# Fitting a nanobody to the strands and loops of a DUF504 domain

This site asks a binder to cover greasy and charged groups side by side. On the target, a DUF504 domain-containing protein from a Thermoplasmata archaeon, exposed hydrophobic side chains lie on strands among acidic and basic neighbours, next to a polar loop with backbone available for hydrogen bonding. All structures and outcomes here come from computed models of the interface, with no experiment behind them.

Target sequence: MKIKELINKLKWHPGYDFDRVRIWYISRGKQGNIDYIDGNDIKSIGEIFIETSKASIPYHRILRIEYNGKTIFERQEK

Starting nanobody: QVQLQESGGGLVMTGGSLRLSCAVSGRTSSIFAMAWFRQAPGKEREFVSGMILSTGRTYSADSVKDRFTISRDKTKNTVYLQMNSLKPEDTAVYYCAAVRLTRRINVNDPSSYDYWGQGTQVTVSS

Folding the sequences together gives this model.
């Protein structure tokens, strides 16, 4: 399942509470900053990125998605 | 619950090469990132190179990026630092470090790492 499809499922499927989602992503730059955003801070789910209260996060920068603290997606080596 | 053990340090001439190894044992499946740091006498511990284990994405300090390469053998729970074209300024104790992803981290920042090895001395002579 593509990341966009997974995030949409978590947002719209009645079996999930989007407020229990955490998305870990890598920021731009050479420092390797790893940060997270929670579901309630996501404003929109676009074709190539999500808009959040904090930043636009392209899907290729998403490293891990958690639901209720449990990892449900982790990016693997290409 | 994670143990790190460095090996491969020693004395080498300017222009030479060394490969450092970091063996990882214990509860290793949830380690998110590993990195090498070094500390020369009278200096702060500084970032050398790091890796996000799941993706293989690597980061290196500008001072070493053309000469040092971090790598991993997935089959051995071992991370390496290949050090080429060594210079006297590379003389330091080299530390392996690891972290799980439970909070915001910077791969380059020693304060992000929870597990540390004891260090291995690298001495580069003229």
């Amino acid at each position: 399942m593509k990341i966009k499809e997974l995030i949409n499922k978590l947002k719209w499927h009645p079996g999930y509470d989007f407020d229990r989602v955490r998305i870990w992503y890598i920021s731009r730059g050479k420092q390797g900053n790893i940060d997270y955003i929670d579901g309630n801070d996501i404003k929109s789910i676009g074709e190539i990125f999500i808009e959040t209260s904090k930043a636009s996060i392209p899907y290729h920068r998403i490293l891990r998605i958690e639901y209720n603290g449990k990892t449900i997606f982790e990016r693997q080596e290409k | 619950q994670v143990q790190l053990q460095e090996s491969g340090g020693g004395l080498v001439m300017t222009g030479g090469s060394l490969r450092l190894s970091c063996a990882v044992s214990g509860r290793t499946s949830s380690i998110f990132a590993m990195a090498w740091f070094r500390q020369a006498p009278g200096k702060e511990r500084e970032f050398v190179s790091g890796m996000i284990l799941s993706t293989g994405r690597t980061y290196s300090a500008d001072s070493v990026k053309d000469r040092f390469t971090i790598s991993r053998d997935k089959t051995k729970n071992t991370v390496y630092l290949q050090m080429n074209s060594l210079k006297p300024e590379d003389t330091a104790v080299y530390y392996c470090a690891a972290v799980r992803l439970t909070r915001r981290i910077n791969v380059n920042d020693p304060s992000s790492y929870d597990y540390w090895g004891q260090g291995t001395q690298v001495t580069v002579s003229s």

Residues are numbered sequentially along each chain, without an antibody numbering scheme. At the start, the binder's Phe32, in CDR1, and Leu101, in CDR3, cover a target patch formed by Trp24, Ile34, Leu63 and Arg64. The rest of CDR3 follows the target from Gln31 to Tyr36, while CDR2 reaches the target's Ile26 and its tail around Arg75. Each mutant is made from the best design so far and compared with it.

## The flanks of the hydrophobic patch

The first mutant has tyrosine in place of the binder's Arg57 and isoleucine in place of Arg103. Predicted affinity increases, and both substitutions are carried forward. Tyr57 rests against the target's Ile26 as the arginine did, and an aromatic ring may suit that nonpolar partner better. Position 103 only grazes the target's Trp24 either way. The gain comes even though the binder's Tyr59 leaves the target's Ile26 and Lys30, and the binder's Asp62 loses its salt bridge to that lysine.

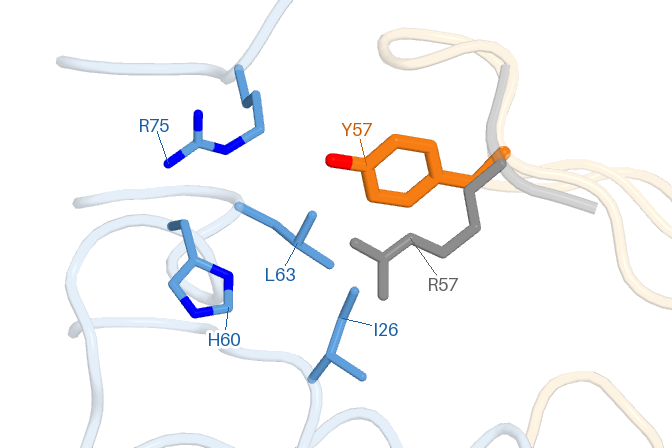
Tyrosine (orange) in place of Arg57 (gray), with the target's Ile26, His60, Leu63 and Arg75 in blue. Throughout, dashed lines are the polar contacts of just the one model drawn; a bond that most other predictions lack is treated as absent in the text.

With histidine in place of the binder's Arg104, predicted affinity decreases sharply. The arginine lies along the target's Asp35 and Tyr36 and forms a salt bridge with the aspartate. Histidine is shorter and mostly uncharged, so it probably cannot keep that pairing, and the model finds no reliable way to place the mutant.

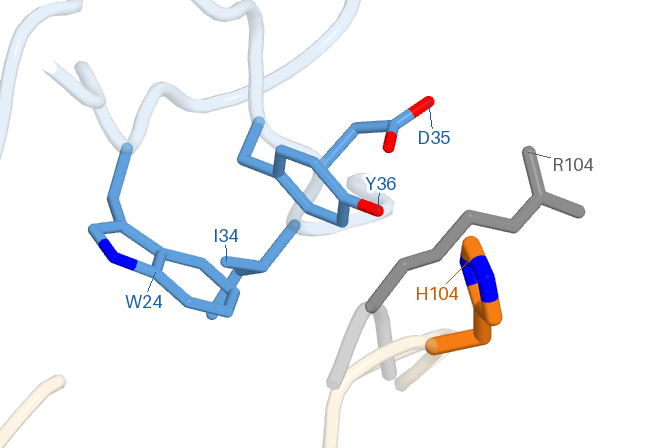
Histidine in place of Arg104, beside the target's Trp24, Ile34, Asp35 and Tyr36.

Putting arginine back in place of the binder's Ile103 increases predicted affinity, and the reversion is kept. Both residues merely brush the target's Trp24, so the contacts offer no explanation, though a largely exposed position may prefer a charged side chain. The best design so far now differs from the start only by Tyr57, which can therefore take credit for the earlier gain.

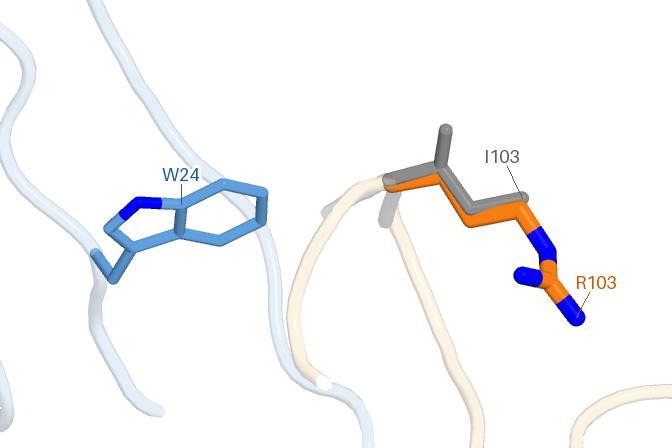
Arginine in place of Ile103, near the target's Trp24.

## CDR2 and the target's tail

Lysine in place of the binder's Ser54, together with tryptophan in place of Tyr59, brings a decrease in predicted affinity. Lys54 retains the serine's packing against the target's Glu74 and its main-chain bond to Glu77, but lacks the hydrogen bond to the Arg75 backbone. Trp59 gives up the tyrosine's contact with the target's Gly32 and only skims Gln31. Either loss could be responsible.

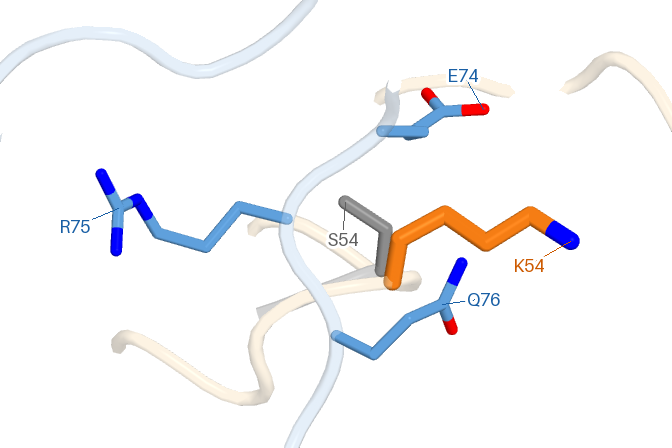
Lysine in place of Ser54, with the target's Glu74, Arg75 and Gln76.

The next mutant carries asparagine in place of the binder's Ser54 and isoleucine in place of Thr55. Its predicted affinity decreases by a large margin. Locally, little explains this: Asn54 keeps the serine's contacts and adds a hydrogen bond to the target's Glu74, while Ile55 meets Arg75 as threonine did. Farther away, the binder's Asn106 loses its hydrogen bond to the target's Gln31 backbone, which may signal a shift in how the nanobody sits.

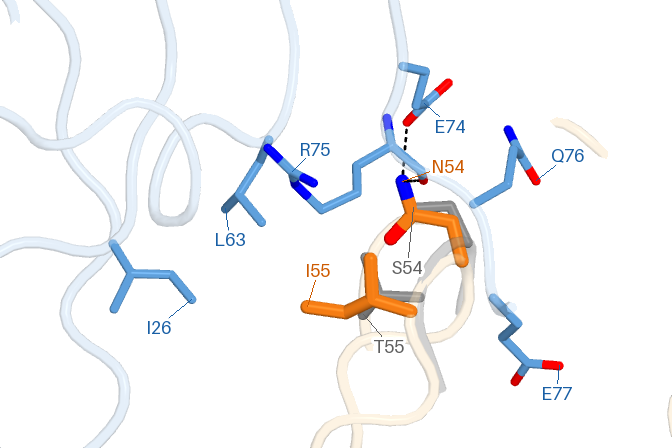
Asparagine in place of Ser54 and isoleucine in place of Thr55, near the target's Glu74, Arg75, Gln76 and Glu77.

## The central patch and the strand beside CDR3

Tyrosine in place of the binder's Phe32 causes a large decrease in predicted affinity. The phenylalanine sits against the target's Ile34 and Leu63, whereas the mutant has no dependable modelled pose. Only a hydroxyl is added, which suggests that this nonpolar spot lacks either the room or a hydrogen-bonding partner for it.

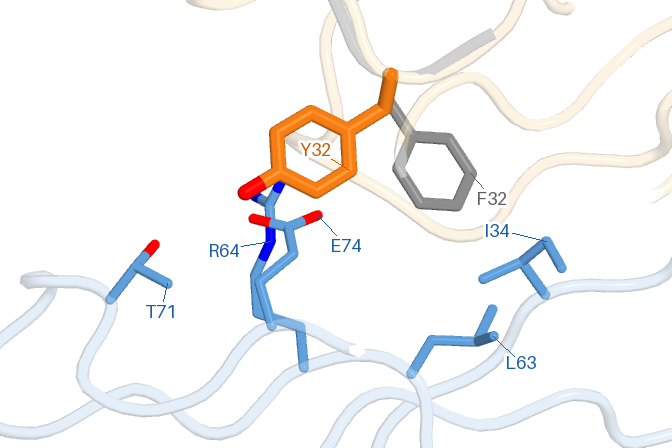
Tyrosine in place of Phe32, overlaid on the earlier design's pose, with the target's Ile34, Leu63, Arg64 and Glu74.

Glutamine in place of the binder's Asn108 leaves predicted affinity essentially unchanged, and asparagine stays. The longer amide preserves the hydrogen bond to the target's Gln31 backbone and adds packing against that residue, with no evident benefit.

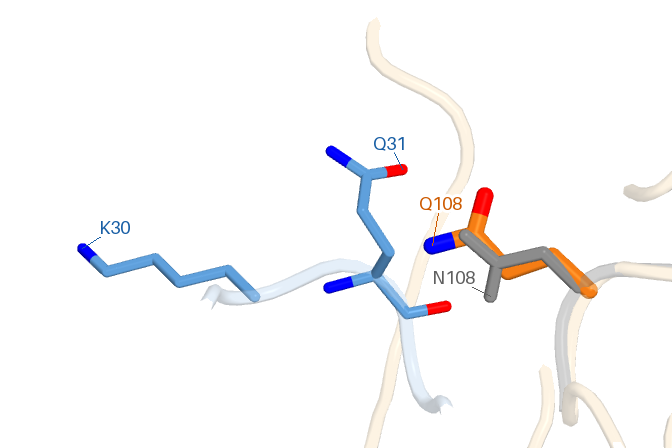
Glutamine in place of Asn108, beside the target's Lys30 and Gln31.

When asparagine stands in place of the binder's Arg104, predicted affinity decreases steeply and the binding mode becomes uncertain. In the best design so far, the arginine packs along the target's Asp35 and Tyr36, pairing with the acid and hydrogen bonding to the tyrosine, despite the like charge of the target's Lys54 nearby. As with histidine, polarity without reach and charge seems insufficient.

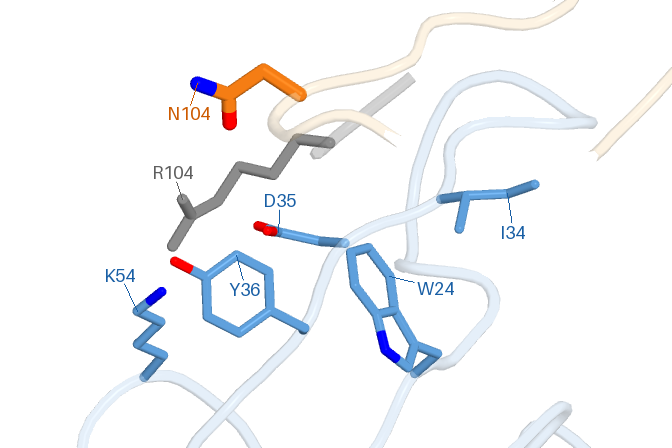
Asparagine in place of Arg104, with the target's Asp35, Tyr36 and Lys54.

Phenylalanine in place of the binder's Thr102, combined with serine in place of Asn108, decreases predicted affinity greatly. The ring settles against the target's Trp24 and Arg64, where threonine hardly reached Trp24. Ser108 touches the target's Gln31 without the backbone hydrogen bond, and the binder's Asp62 regains its salt bridge to the target's Lys30. However, the binder's Phe32 leaves the target's Leu63, and Ser54 lets go of Glu74 and the Arg75 backbone on the target. The new packing may come at the cost of displacing established contacts.

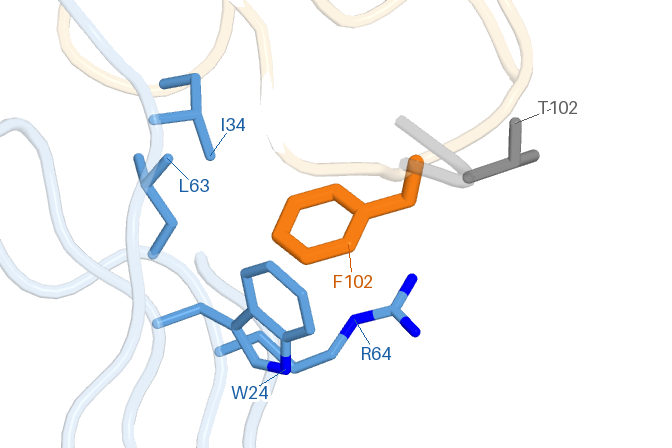
Phenylalanine in place of Thr102, with the old binder overlaid on the new pose, near the target's Trp24, Ile34, Leu63 and Arg64.

A mutant with methionine in place of the binder's Ile105 and aspartate in place of Asn106 shows a large decrease in predicted affinity. Met105 maintains the packing and main-chain bond to the target's Ile34. Asp106 loses the asparagine's hydrogen bonds to the target's Asn33 and Gln31 backbone, plausibly because a carboxylate cannot donate them. The binder's Leu101 also slips off the target's Ile34 and bonds to Arg64 through its backbone, while the binder's Ile52 reaches the target's Ile26. Aspartate is the likelier cause, though it is not isolated.

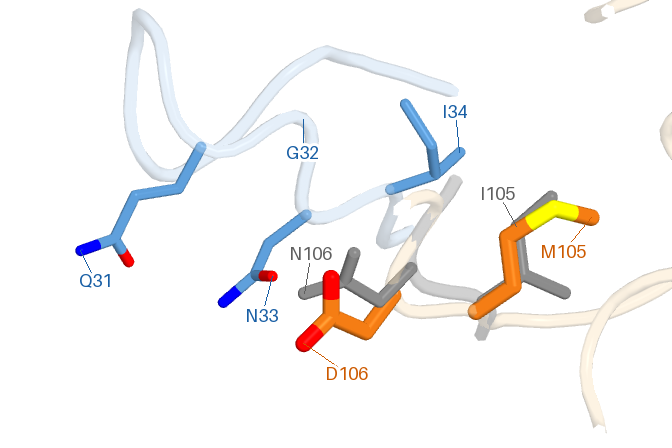
Methionine in place of Ile105 and aspartate in place of Asn106, along the target's Gln31, Gly32, Asn33 and Ile34.

## Around the target's Ile34

With phenylalanine in place of the binder's Ile52 and asparagine in place of Ser54, predicted affinity decreases markedly. The isoleucine is only loosely in touch with the target's Ile34 and Leu63. The ring presses against Ile34, but the binder's Tyr57 comes off the target's Ile26, perhaps through crowding. Asn54 reproduces the serine's contacts, yet both mutants containing it fare badly, so it may also contribute.

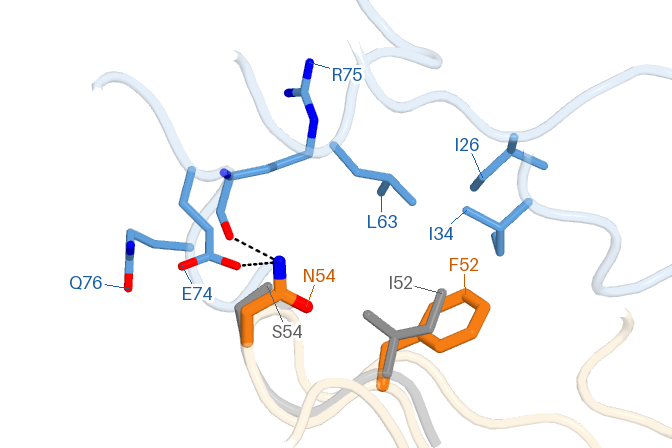
Phenylalanine in place of Ile52 and asparagine in place of Ser54, with the target's Ile26, Ile34, Leu63, Glu74 and Arg75.

Histidine in place of the binder's Tyr59 and tyrosine in place of Leu101 together give a severe decrease in predicted affinity. Tyr59 had covered the target's Gly32, and Leu101 had nestled among Trp24, Ile34 and Arg64. A rigid ring may not fit the leucine's space, but with no trustworthy pose the two effects cannot be separated.

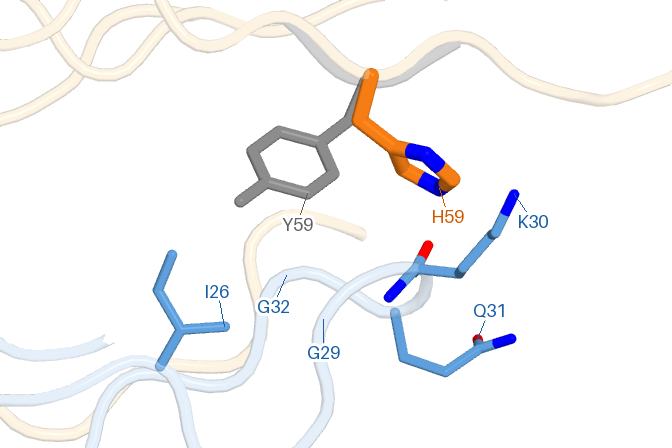
Histidine in place of Tyr59, overlaid on the earlier design's pose, near the target's Ile26, Lys30, Gln31 and Gly32.

Tyrosine in place of the binder's Phe32 returns, now with methionine in place of Leu101, and predicted affinity decreases sharply. Both original residues bear on the target's Ile34, and the mutant cannot be placed with confidence. Since Tyr32 does this alone, the result says little about methionine.

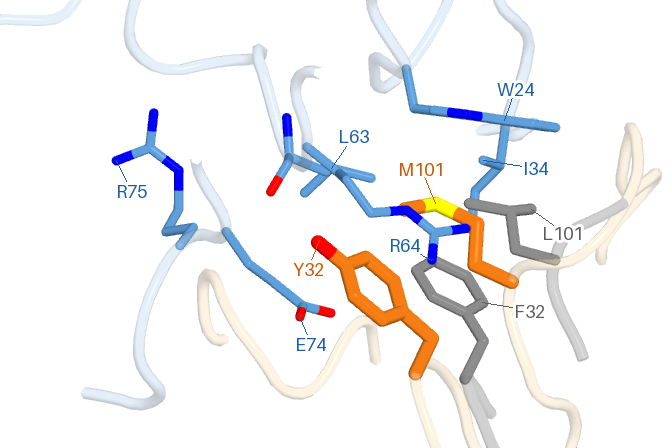
Tyrosine in place of Phe32 and methionine in place of Leu101, with the target's Trp24, Ile34, Leu63 and Arg64.

Predicted affinity decreases greatly with isoleucine in place of the binder's Leu101 and leucine in place of Arg104. No convincing pose emerges. Leucine at 104 can neither pair with the target's Asp35 nor hydrogen bond to Tyr36. Given the other results at 104, that could be enough, leaving open whether isoleucine fits the leucine's spot by the target's Trp24.

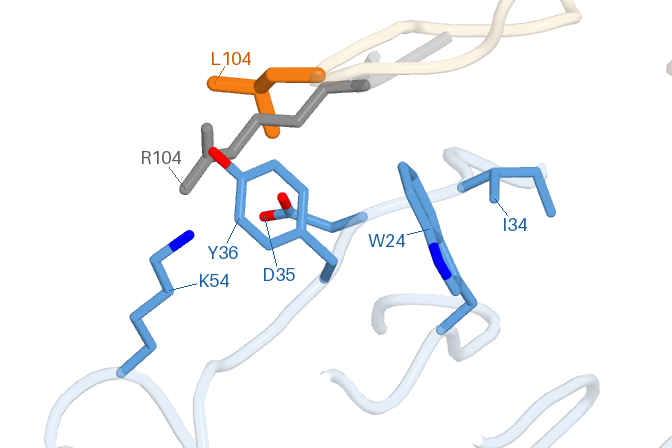
Leucine in place of Arg104, beside the target's Asp35, Tyr36 and Lys54.

Tyrosine in place of the binder's Ile52, on its own, produces a large decrease in predicted affinity and leaves the pose unresolved. Although isoleucine makes only glancing contact with the target's Ile34 and Leu63, this result and the phenylalanine mutant suggest that the gap is too small for a ring.

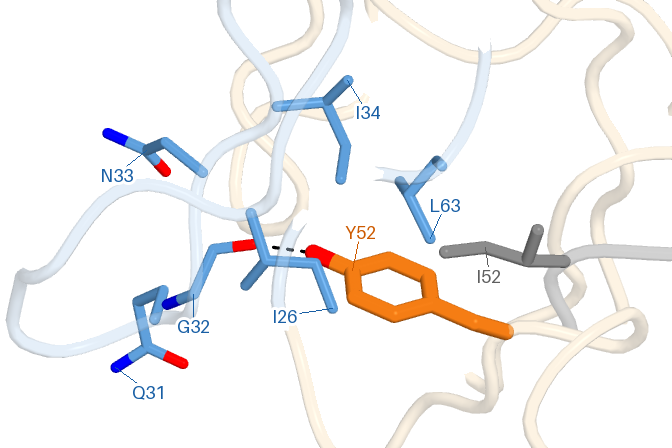
Tyrosine in place of Ile52, near the target's Ile26, Gly32, Ile34 and Leu63.

## The target's Gln31 loop and the neighbouring surface

Serine in place of the binder's Gly56, with glutamate in place of Val107, decreases predicted affinity steeply. The glycine just reaches the target's Glu77, while the valine lies against Gly32 and bonds to it backbone to backbone. The mutant has no settled pose. A charge beside that backbone could be costly, as could losing glycine's flexibility in CDR2.

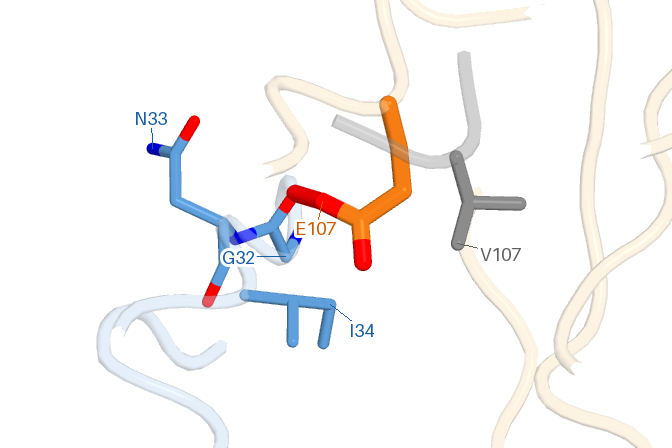
Glutamate in place of Val107, with the target's Gly32, Asn33 and Ile34.

With leucine in place of the binder's Asn108, predicted affinity increases, and the substitution is carried forward. The contacts do not account for this. The hydrogen bond to the target's Gln31 backbone disappears, leucine only brushes Gln31 and Gly32, and the binder's Val107 stops packing against that glycine. The asparagine's hydrogen bond is apparently dispensable.

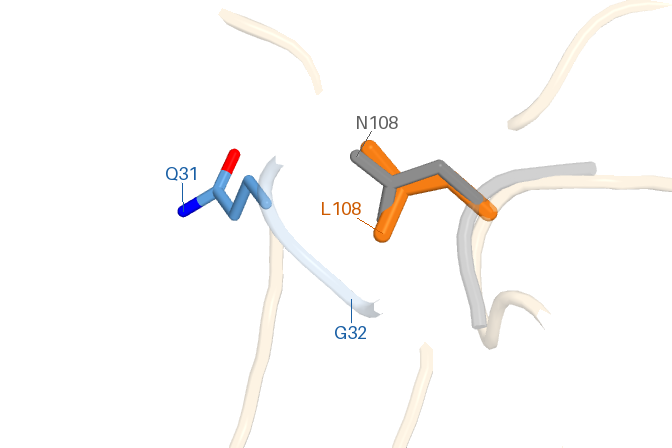
Leucine in place of Asn108, beside the target's Gln31 and Gly32.

Isoleucine in place of the binder's Phe32, plus glycine in place of Tyr57, leads to a decrease in predicted affinity. Ile32 scarcely reaches the target's Ile34 and Glu74, giving up the ring's packing on Ile34 and Leu63, and Gly57 leaves Ile26. The binder's Ile52 moves in against all of these vacated target residues, perhaps compensating in part, but the binder's Ser54 loses its hold on the target's Glu74 and Arg75 backbone.

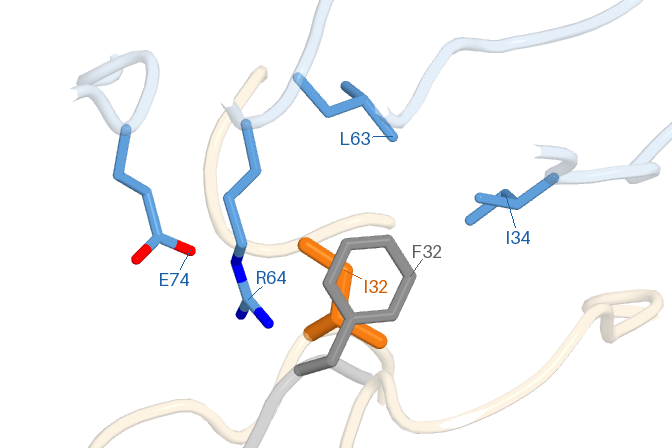
Isoleucine in place of Phe32, with the target's Ile34, Leu63, Arg64 and Glu74.

Valine in place of the binder's Asn106 results in a large decrease in predicted affinity. The asparagine lies on the target's Gly32 and hydrogen bonds to Asn33 and the Gln31 backbone; valine only packs against Gln31. As in the aspartate mutant, the binder's Leu101 leaves the target's Ile34, suggesting that this amide helps hold CDR3 in position.

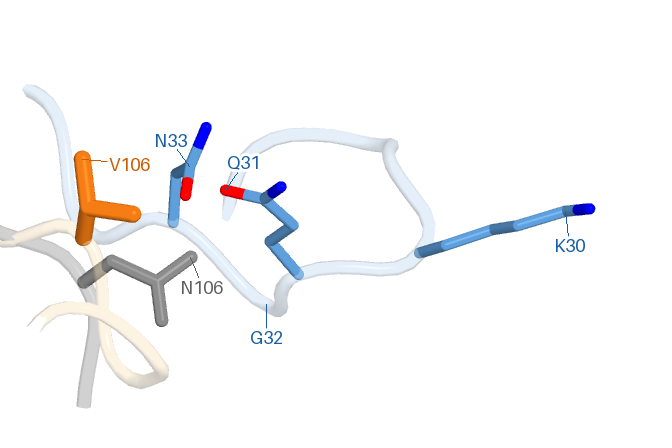
Valine in place of Asn106, with the target's Lys30, Gln31, Gly32 and Asn33.

## The resulting interface

The best design overall has tyrosine in place of Arg57 and leucine in place of Asn108. Its predicted affinity is far higher than that of the starting nanobody, and its interface is modelled with confidence. That model also shows a salt bridge between the binder's framework Lys74 and the target's Glu77.

Best design: QVQLQESGGGLVMTGGSLRLSCAVSGRTSSIFAMAWFRQAPGKEREFVSGMILSTGYTYSADSVKDRFTISRDKTKNTVYLQMNSLKPEDTAVYYCAAVRLTRRINVLDPSSYDYWGQGTQVTVSS

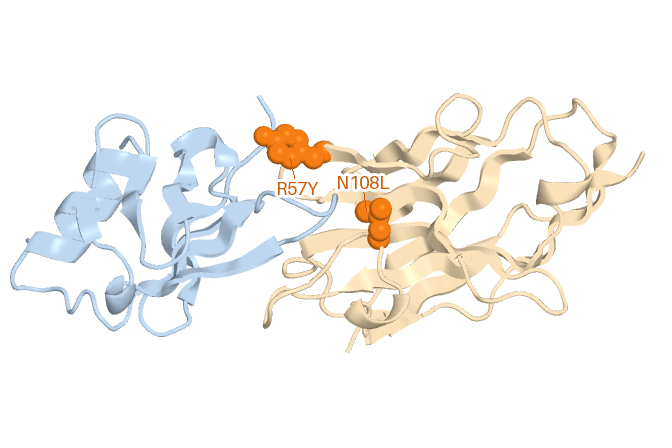
The whole final complex, with the target in pale blue, the binder in pale orange and the side chains that differ from the start as orange spheres.

## What this target wants

The predictions favor nonpolar cover for the central patch: phenylalanine at binder position 32, against the target's Ile34 and Leu63, and tyrosine at 57, against Ile26. Leu101 is worth keeping, although it is never varied alone. Along CDR3, they favor a long, positive side chain at 104 for the target's Asp35 and an amide at 106 for the Gln31 loop, with the backbone of 105 and 107 bonded to the target's Ile34 and Gly32. Serine at 54, against the target's tail, is the safest choice, on evidence from paired substitutions only. At the rim, arginine at 103 and leucine at 108 are preferred for reasons the contacts do not reveal.

The predictions disfavor a hydroxyl on the ring at 32, aromatic bulk at 52, shorter neutral residues at 104 and loss of the amide at 106. An added contact deserves caution whenever it comes with the loss of established ones elsewhere.